The target was a pyrroline-5-carboxylate reductase-like protein from Thermoprotei.

Target sequence: MKIMEDLTIGILGAGKIGSAIVRAIRLKYPSIHVIATARKDETLRNVKDLEVETTKDNNYAVNKSDVIILSVKPQHFPTVLRQVGIESWRDKVVISIMAGVKLSTLSTLLNNAEVYRAMPNINAIVYKSTTTIAENNGKSRELVENIFKTLGNVYWLPEEYLDIWTALVR

Starting nanobody, numbered sequentially along the chain: QVQLQESGGGLVQPGGSLRLSCAASGSINSDNVVGWYRQAPGKQREPVAISYSGGSPNYAEPVKGRFTISRDNAQNKVYLQMNSLKPEDTAVYYCWLINVLTFEESWGQGTQVTVSS

Co-folded model of the target and the binder:
Amino acid sequence: MKIMEDLTIGILGAGKIGSAIVRAIRLKYPSIHVIATARKDETLRNVKDLEVETTKDNNYAVNKSDVIILSVKPQHFPTVLRQVGIESWRDKVVISIMAGVKLSTLSTLLNNAEVYRAMPNINAIVYKSTTTIAENNGKSRELVENIFKTLGNVYWLPEEYLDIWTALVR
Amino acid sequence: QVQLQESGGGLVQPGGSLRLSCAASGSINSDNVVGWYRQAPGKQREPVAISYSGGSPNYAEPVKGRFTISRDNAQNKVYLQMNSLKPEDTAVYYCWLINVLTFEESWGQGTQVTVSS
């Protein structure tokens, strides 16, 4: 695994939460190369002041990144899978913030990727997030934790509690 | 839960062709992503071909140009046409389906494909 400042991080879906993640990463780790994607040029303008690479091409973003953050709505995940070749996921660290998409589903669909599931909340915009991350056996837990600590506090929970916890604290 | 049953596997010479069939117990529609995975002896199960309700399928690099996934909505079947078969294609092939609204998965029991002289 590269050190934090040698990484390329791709954020697929630069909506409200995705762009907050981009901003937090750029503020804490200004040397990290960030590639952000969205469907609309207007959405990509929200992050252009952050000196990040922007594209609509999810396959390009995945191929060029060491770490991918899946920040699309769950109903758009099949579209991402169609756009990104199966081999492009191999050996990547993939962090999903999509509600309701289980680790087992991610593992099956993403061809040897090291998968994580994290649930930040809307307070990420003001760096006051409480992010819950699903317990797993991943090798990159510290890296994933450091990324989401840029947004606020981080807690690791058994996966079955992530969606329940989110509903209770909203 | 949709149940899946594969058929069409067997022994074939290198350069030969096989067509795998997967019968689903329920409707295959625009809420379903379907595909084929394979597992060779001593290896992890890997994706081969993924079909979405719209757009082009995704293929694993070793099979591009040789394998074609398709579906028959009237019969609730998914197919994998395998041409120009090589010994390294030898594996158990599994049909797979996921409902993208619920994220419920279904797997078939697998069908053996053996490519040997």

All structures and effects on binding here were computed from predicted interfaces, and none was measured.

The first variant, Y52N/N58F, changed two residues in the binder's CDR2. Their original contacts were unknown, since the starting design could not be placed reliably on the target. The pair was computed to be unfavorable. The variant could not be placed either, so no contact explained the result.

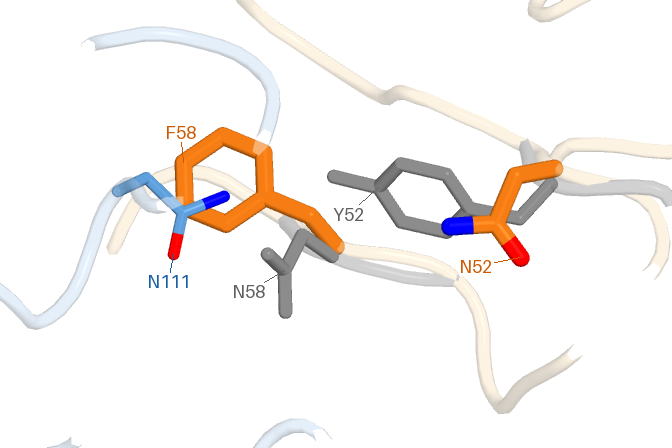
N58F and Y52N near target N111, with the old binder laid onto the new pose, old side chains in gray, new ones in orange and target residues in blue. These views use one predicted model apiece and draw its polar contacts as dashes; a bond that most other predictions lack is treated as absent in the text.

Y52N/F103V, also made from the start, removed aromatic rings from CDR2 and CDR3, neither with a known partner. This was computed to be unfavorable too, and the pose stayed uncertain.

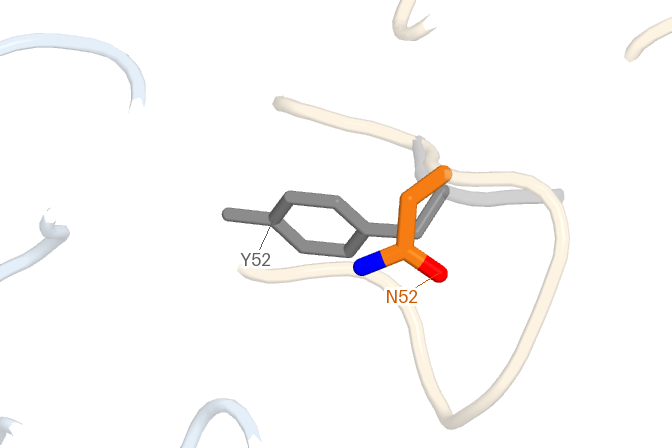
Y52N with the old binder laid onto the new pose and no target residue close enough to draw.

G54V/F103E put a branched side chain into CDR2 and a charge into CDR3, again at positions with no established contacts. The computed effect was unfavorable, with no dependable pose to interpret.

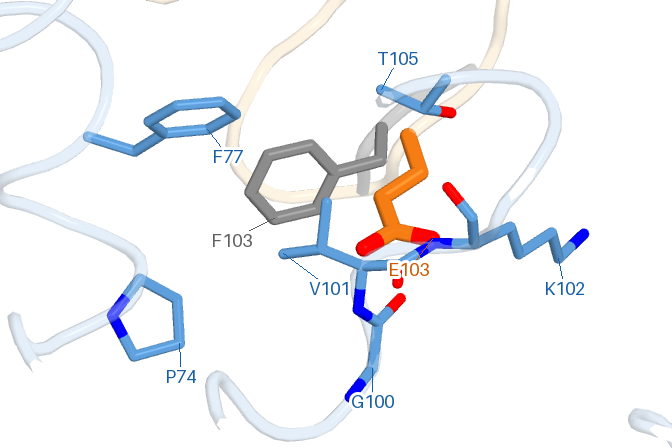
F103E beside target P74, F77, G100, V101, K102 and T105.

G54E alone gave the same CDR2 glycine an acidic side chain. It was computed to be strongly favorable and became the best design so far. A credible pose emerged, with binder E54 just brushing target R82. Charge attraction or a less flexible loop may have helped, though so light a contact hardly explained so large a gain.

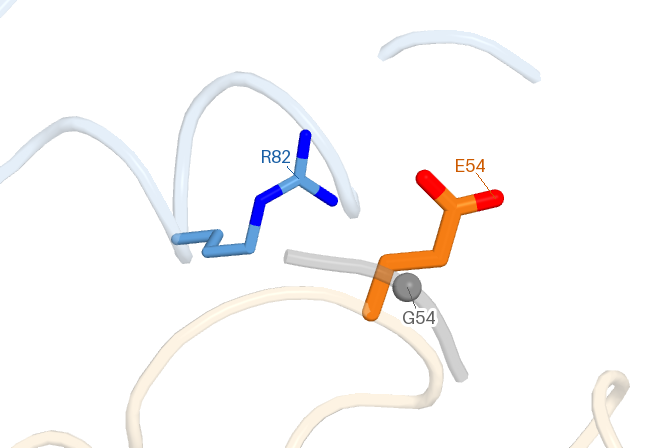
G54E beside target R82.

Y52N was then tried on the G54E design. Binder Y52 lay against the target's helical L81 and R82 and hydrogen-bonded to the L81 backbone. The swap was computed to be strongly unfavorable. The pose became unreliable, probably because a short amide could not cover the surface that the ring had covered.

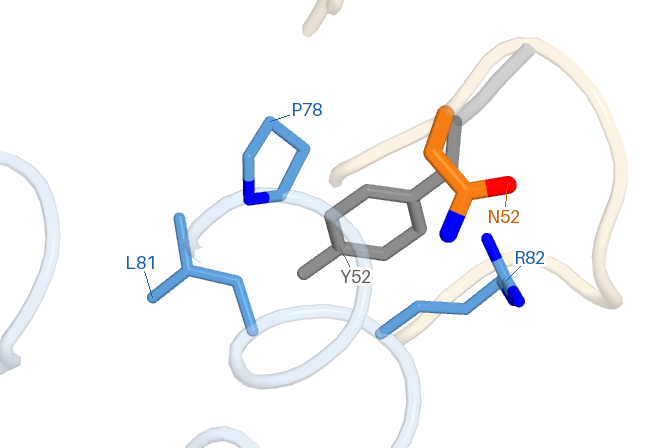
Y52N near target P78, L81 and R82, with the variant laid onto the earlier design's pose.

Y52D replaced that same tyrosine, resting on target L81 and R82, with a small acid. The calculation called it very unfavorable, and again the binder had no clear placement. Any attraction to the arginine apparently could not make up for the lost ring.

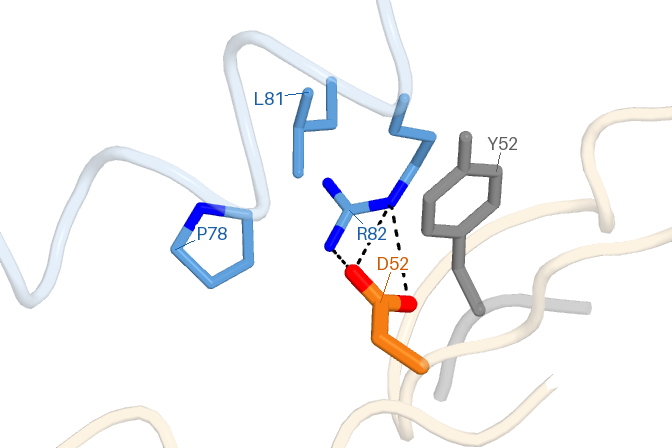
Y52D near target P78, L81 and R82.

Y52F/N58L removed the tyrosine's hydroxyl and made another CDR2 residue nonpolar. Binder N58 had hydrogen-bonded to the backbone of target L81 and V84 and leaned on I86. Together the swaps were computed to be strongly favorable, giving a new best design so far. F52 still covered target L81 and R82, while L58 settled against R82 and I86. Both positions lost their hydrogen bonds, suggesting that this patch rewarded hydrophobic packing more, although the swaps' shares could not be separated.

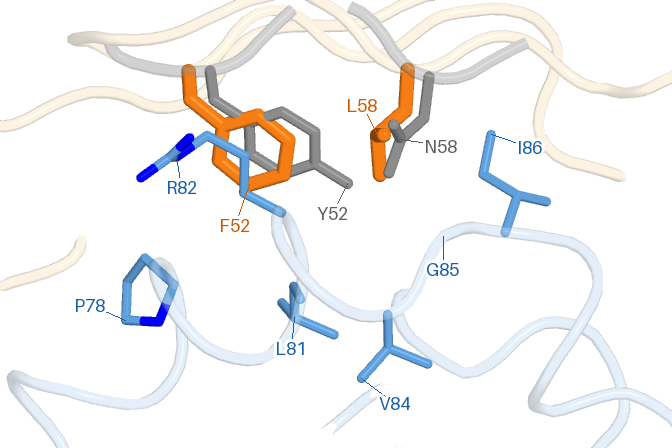
N58L and Y52F among target P78, L81, R82, V84, G85 and I86.

F103V, on the Y52F/G54E/N58L design, shortened a CDR3 residue that sat against target P74, F77 and V101. Its computed effect was sharply unfavorable. No trustworthy pose remained, and valine was probably too small to span those nonpolar residues.

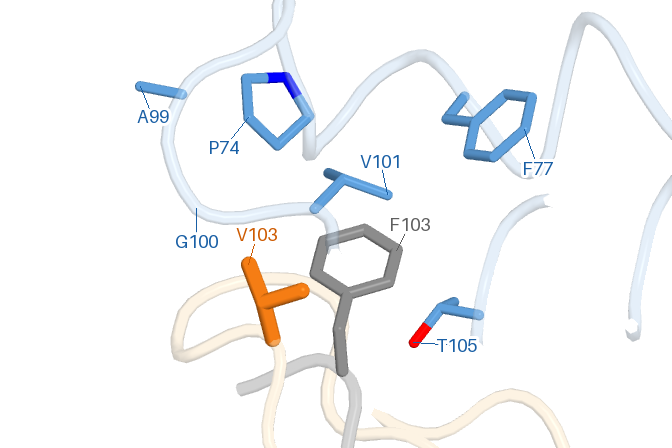
F103V near target P74, F77, A99, G100, V101 and T105.

D31Y/I98L changed binder D31 in CDR1, which had no lasting target contact, and I98 in CDR3, which grazed target T105 and L109. The combination was computed to be strongly unfavorable. Y31 found no stable partner, and L98 rested on target T105 but no longer reached L109. Elsewhere, binder E54 gained a backbone hydrogen bond with target R82, binder L101 met target Q75, and binder F103 met target G100. These mostly added contacts did not explain the drop.

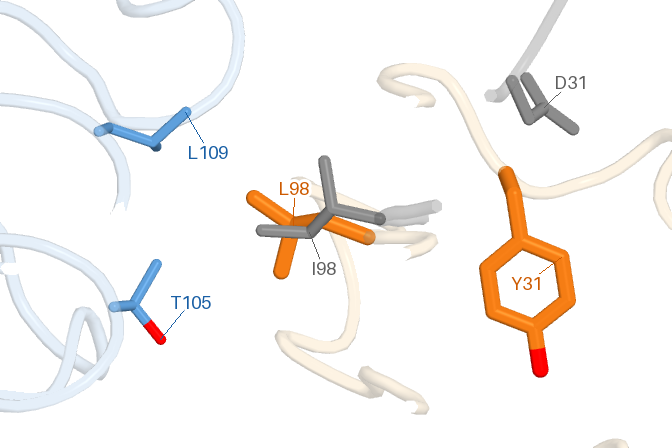
I98L and D31Y, with target T105 and L109.

I98P put proline at the same position, at the edge of target T105 and L109. It was computed to be highly unfavorable, and the pose lost its definition. Proline restricts the backbone and lacks an amide hydrogen, so it may have distorted CDR3.

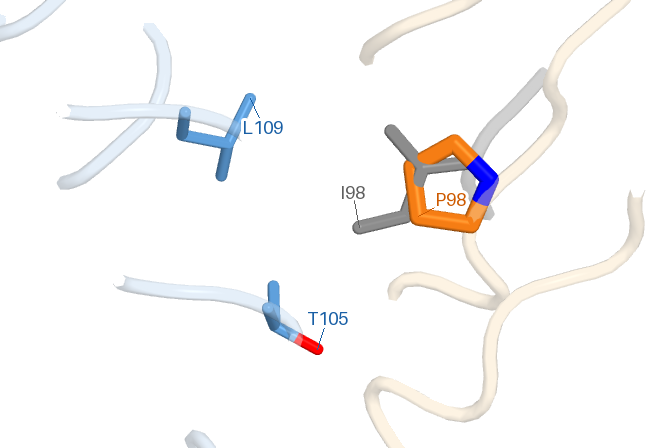
I98P near target T105 and L109.

I50F/F52W enlarged two CDR2 residues, I50 in faint contact with target I86, and F52 against target L81 and R82. The prediction was strongly unfavorable, with no settled pose. Crowding was a plausible cause, but either swap could have been responsible.

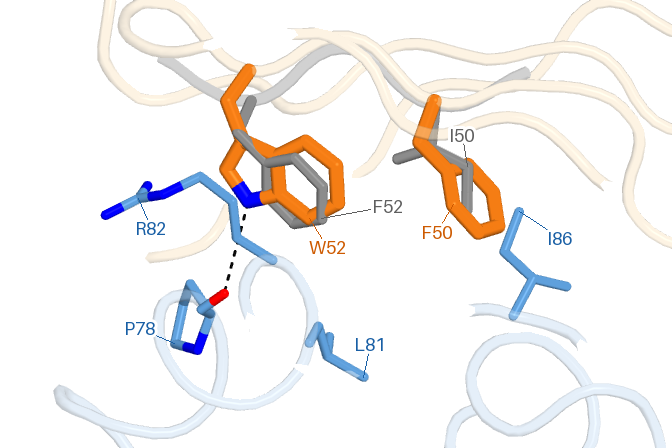
F52W and I50F near target P78, L81, R82 and I86.

W96Q/E105Y altered both ends of CDR3. Binder W96 lay on target T108 and L109, while binder E105 hydrogen-bonded to target T105 and T108 and pressed against the latter. This variant was computed to be very unfavorable and could not be positioned with confidence. Losing the large ring, the hydrogen bonds or both probably loosened its hold on that helix.

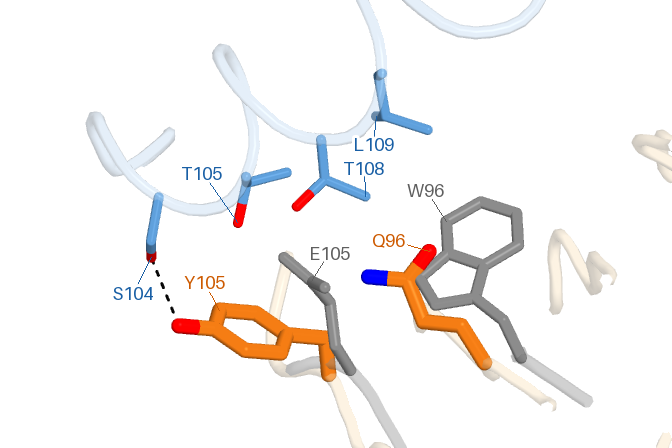
E105Y and W96Q near target S104, T105, T108 and L109.

F52D/G55L exchanged the binder's ring on target L81 and R82 for an acid, and added bulk at a CDR2 glycine that skimmed R82. The computed change was strongly unfavorable. The pose was again uncertain, as with the earlier small polar residues at 52, so the effect of G55L itself remained unknown.

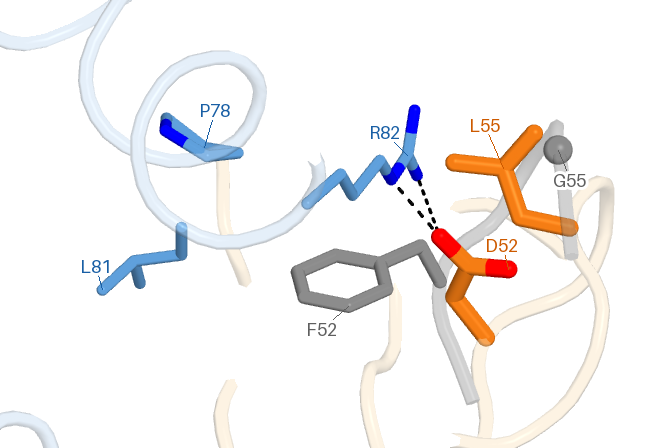
F52D and G55L near target P78, L81 and R82.

I50L/L58Y reshaped the binder residue at the fringe of target I86 and put a ring in place of the leucine against target R82 and I86. The pair was computed to be heavily unfavorable, leaving no reliable placement. The surface around I86 may have needed a close fit of shape as well as nonpolar character.

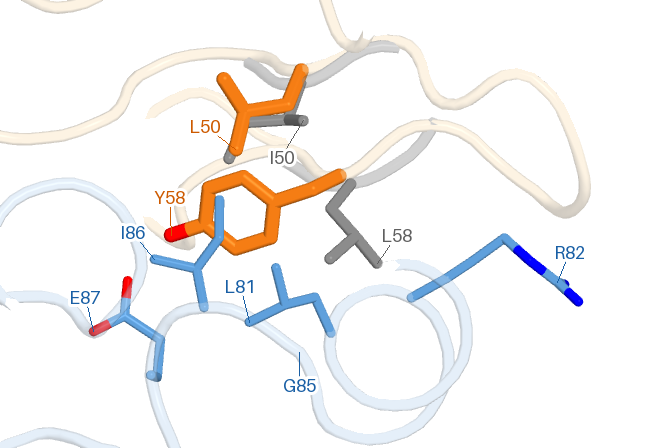
L58Y and I50L near target L81, R82, G85, I86 and E87, with the variant laid onto the earlier design's pose.

S56D/F103I added an acid where CDR2 lightly met target R82, and replaced the ring on target P74, F77 and V101 with a branched chain. It came out strongly unfavorable in the calculation, without a dependable pose. Losing the ring might have been enough, as it was with F103V, but S56D was not tested alone.

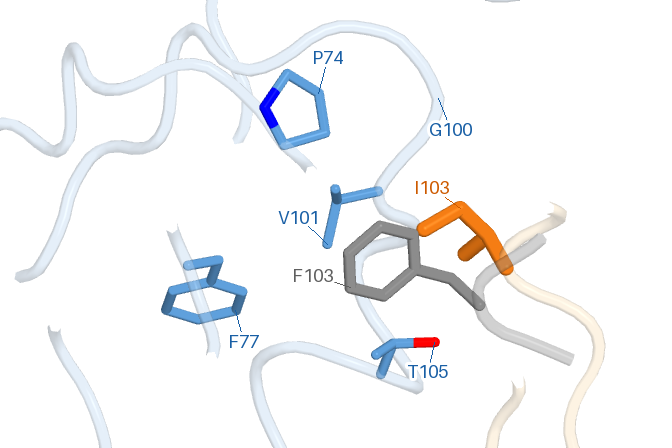
F103I near target P74, F77, G100, V101 and T105.

D31Y/F103W revisited the CDR1 residue with no regular partner and enlarged the ring on target P74, F77 and V101. It was computed to be favorable and became the best design so far. W103 kept those contacts, reached target M98 and G100, and hydrogen-bonded to the backbone of target A99. Binder E54 gained a backbone hydrogen bond with target R82, and binder L101 lay against target P74 and Q75. Y31 still made no consistent contact, so the indole's broader surface and NH donor were the likelier cause, though neither swap was isolated.

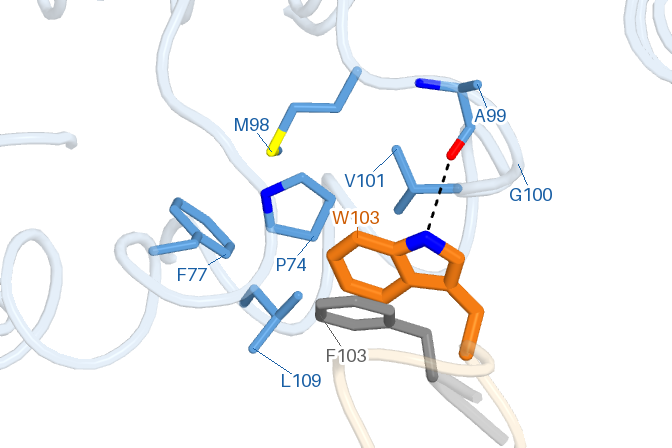
F103W among target P74, F77, M98, A99, G100, V101 and L109.

The best design overall carried D31Y/Y52F/G54E/N58L/F103W. It was computed to be far more favorable than the start, with a confidently predicted interface.

Final sequence: QVQLQESGGGLVQPGGSLRLSCAASGSINSYNVVGWYRQAPGKQREPVAISFSEGSPLYAEPVKGRFTISRDNAQNKVYLQMNSLKPEDTAVYYCWLINVLTWEESWGQGTQVTVSS

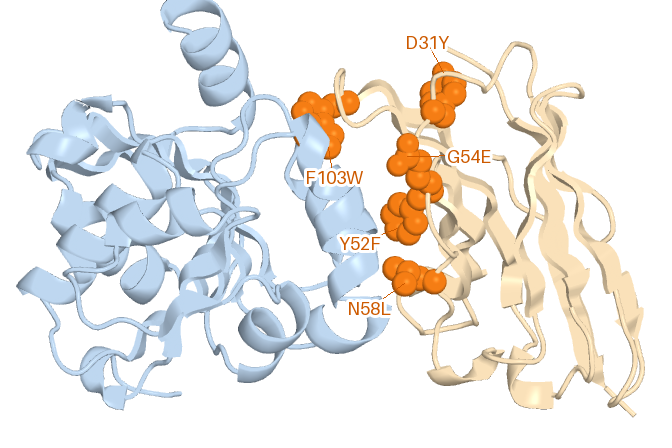
The final complex, with the target in pale blue, the binder in pale orange and side chains that differ from the start as orange spheres.

Against this target, the predictions favored nonpolar coverage of two patches. On the helical surface of target P78, L81, R82 and I86, they favored phenylalanine at binder 52 together with leucine at 58, supported by isoleucine at 50 and glutamate at 54 beside the arginine. Between target P74 and F77 and the M98 to V101 loop, they favored a large aromatic at binder 103, with tryptophan also able to bond to the backbone.

The modelled interface further relied on binder W96 packing against target T108 and L109, and binder E105 hydrogen-bonding to target T105. The framework contributed too, though it was never varied, with Y37 and W107 on target T108, Q44 and R45 at target N112, P47 on target I86 and N111, and E61 at target E87.

The predictions argued most clearly against small polar residues at binder 52, a shortened side chain at 103 and proline at 98. Extra bulk at 50, 52 or 58, leucine at 50 or 98, and replacing W96 and E105 were also disfavored, but only on the evidence of paired swaps.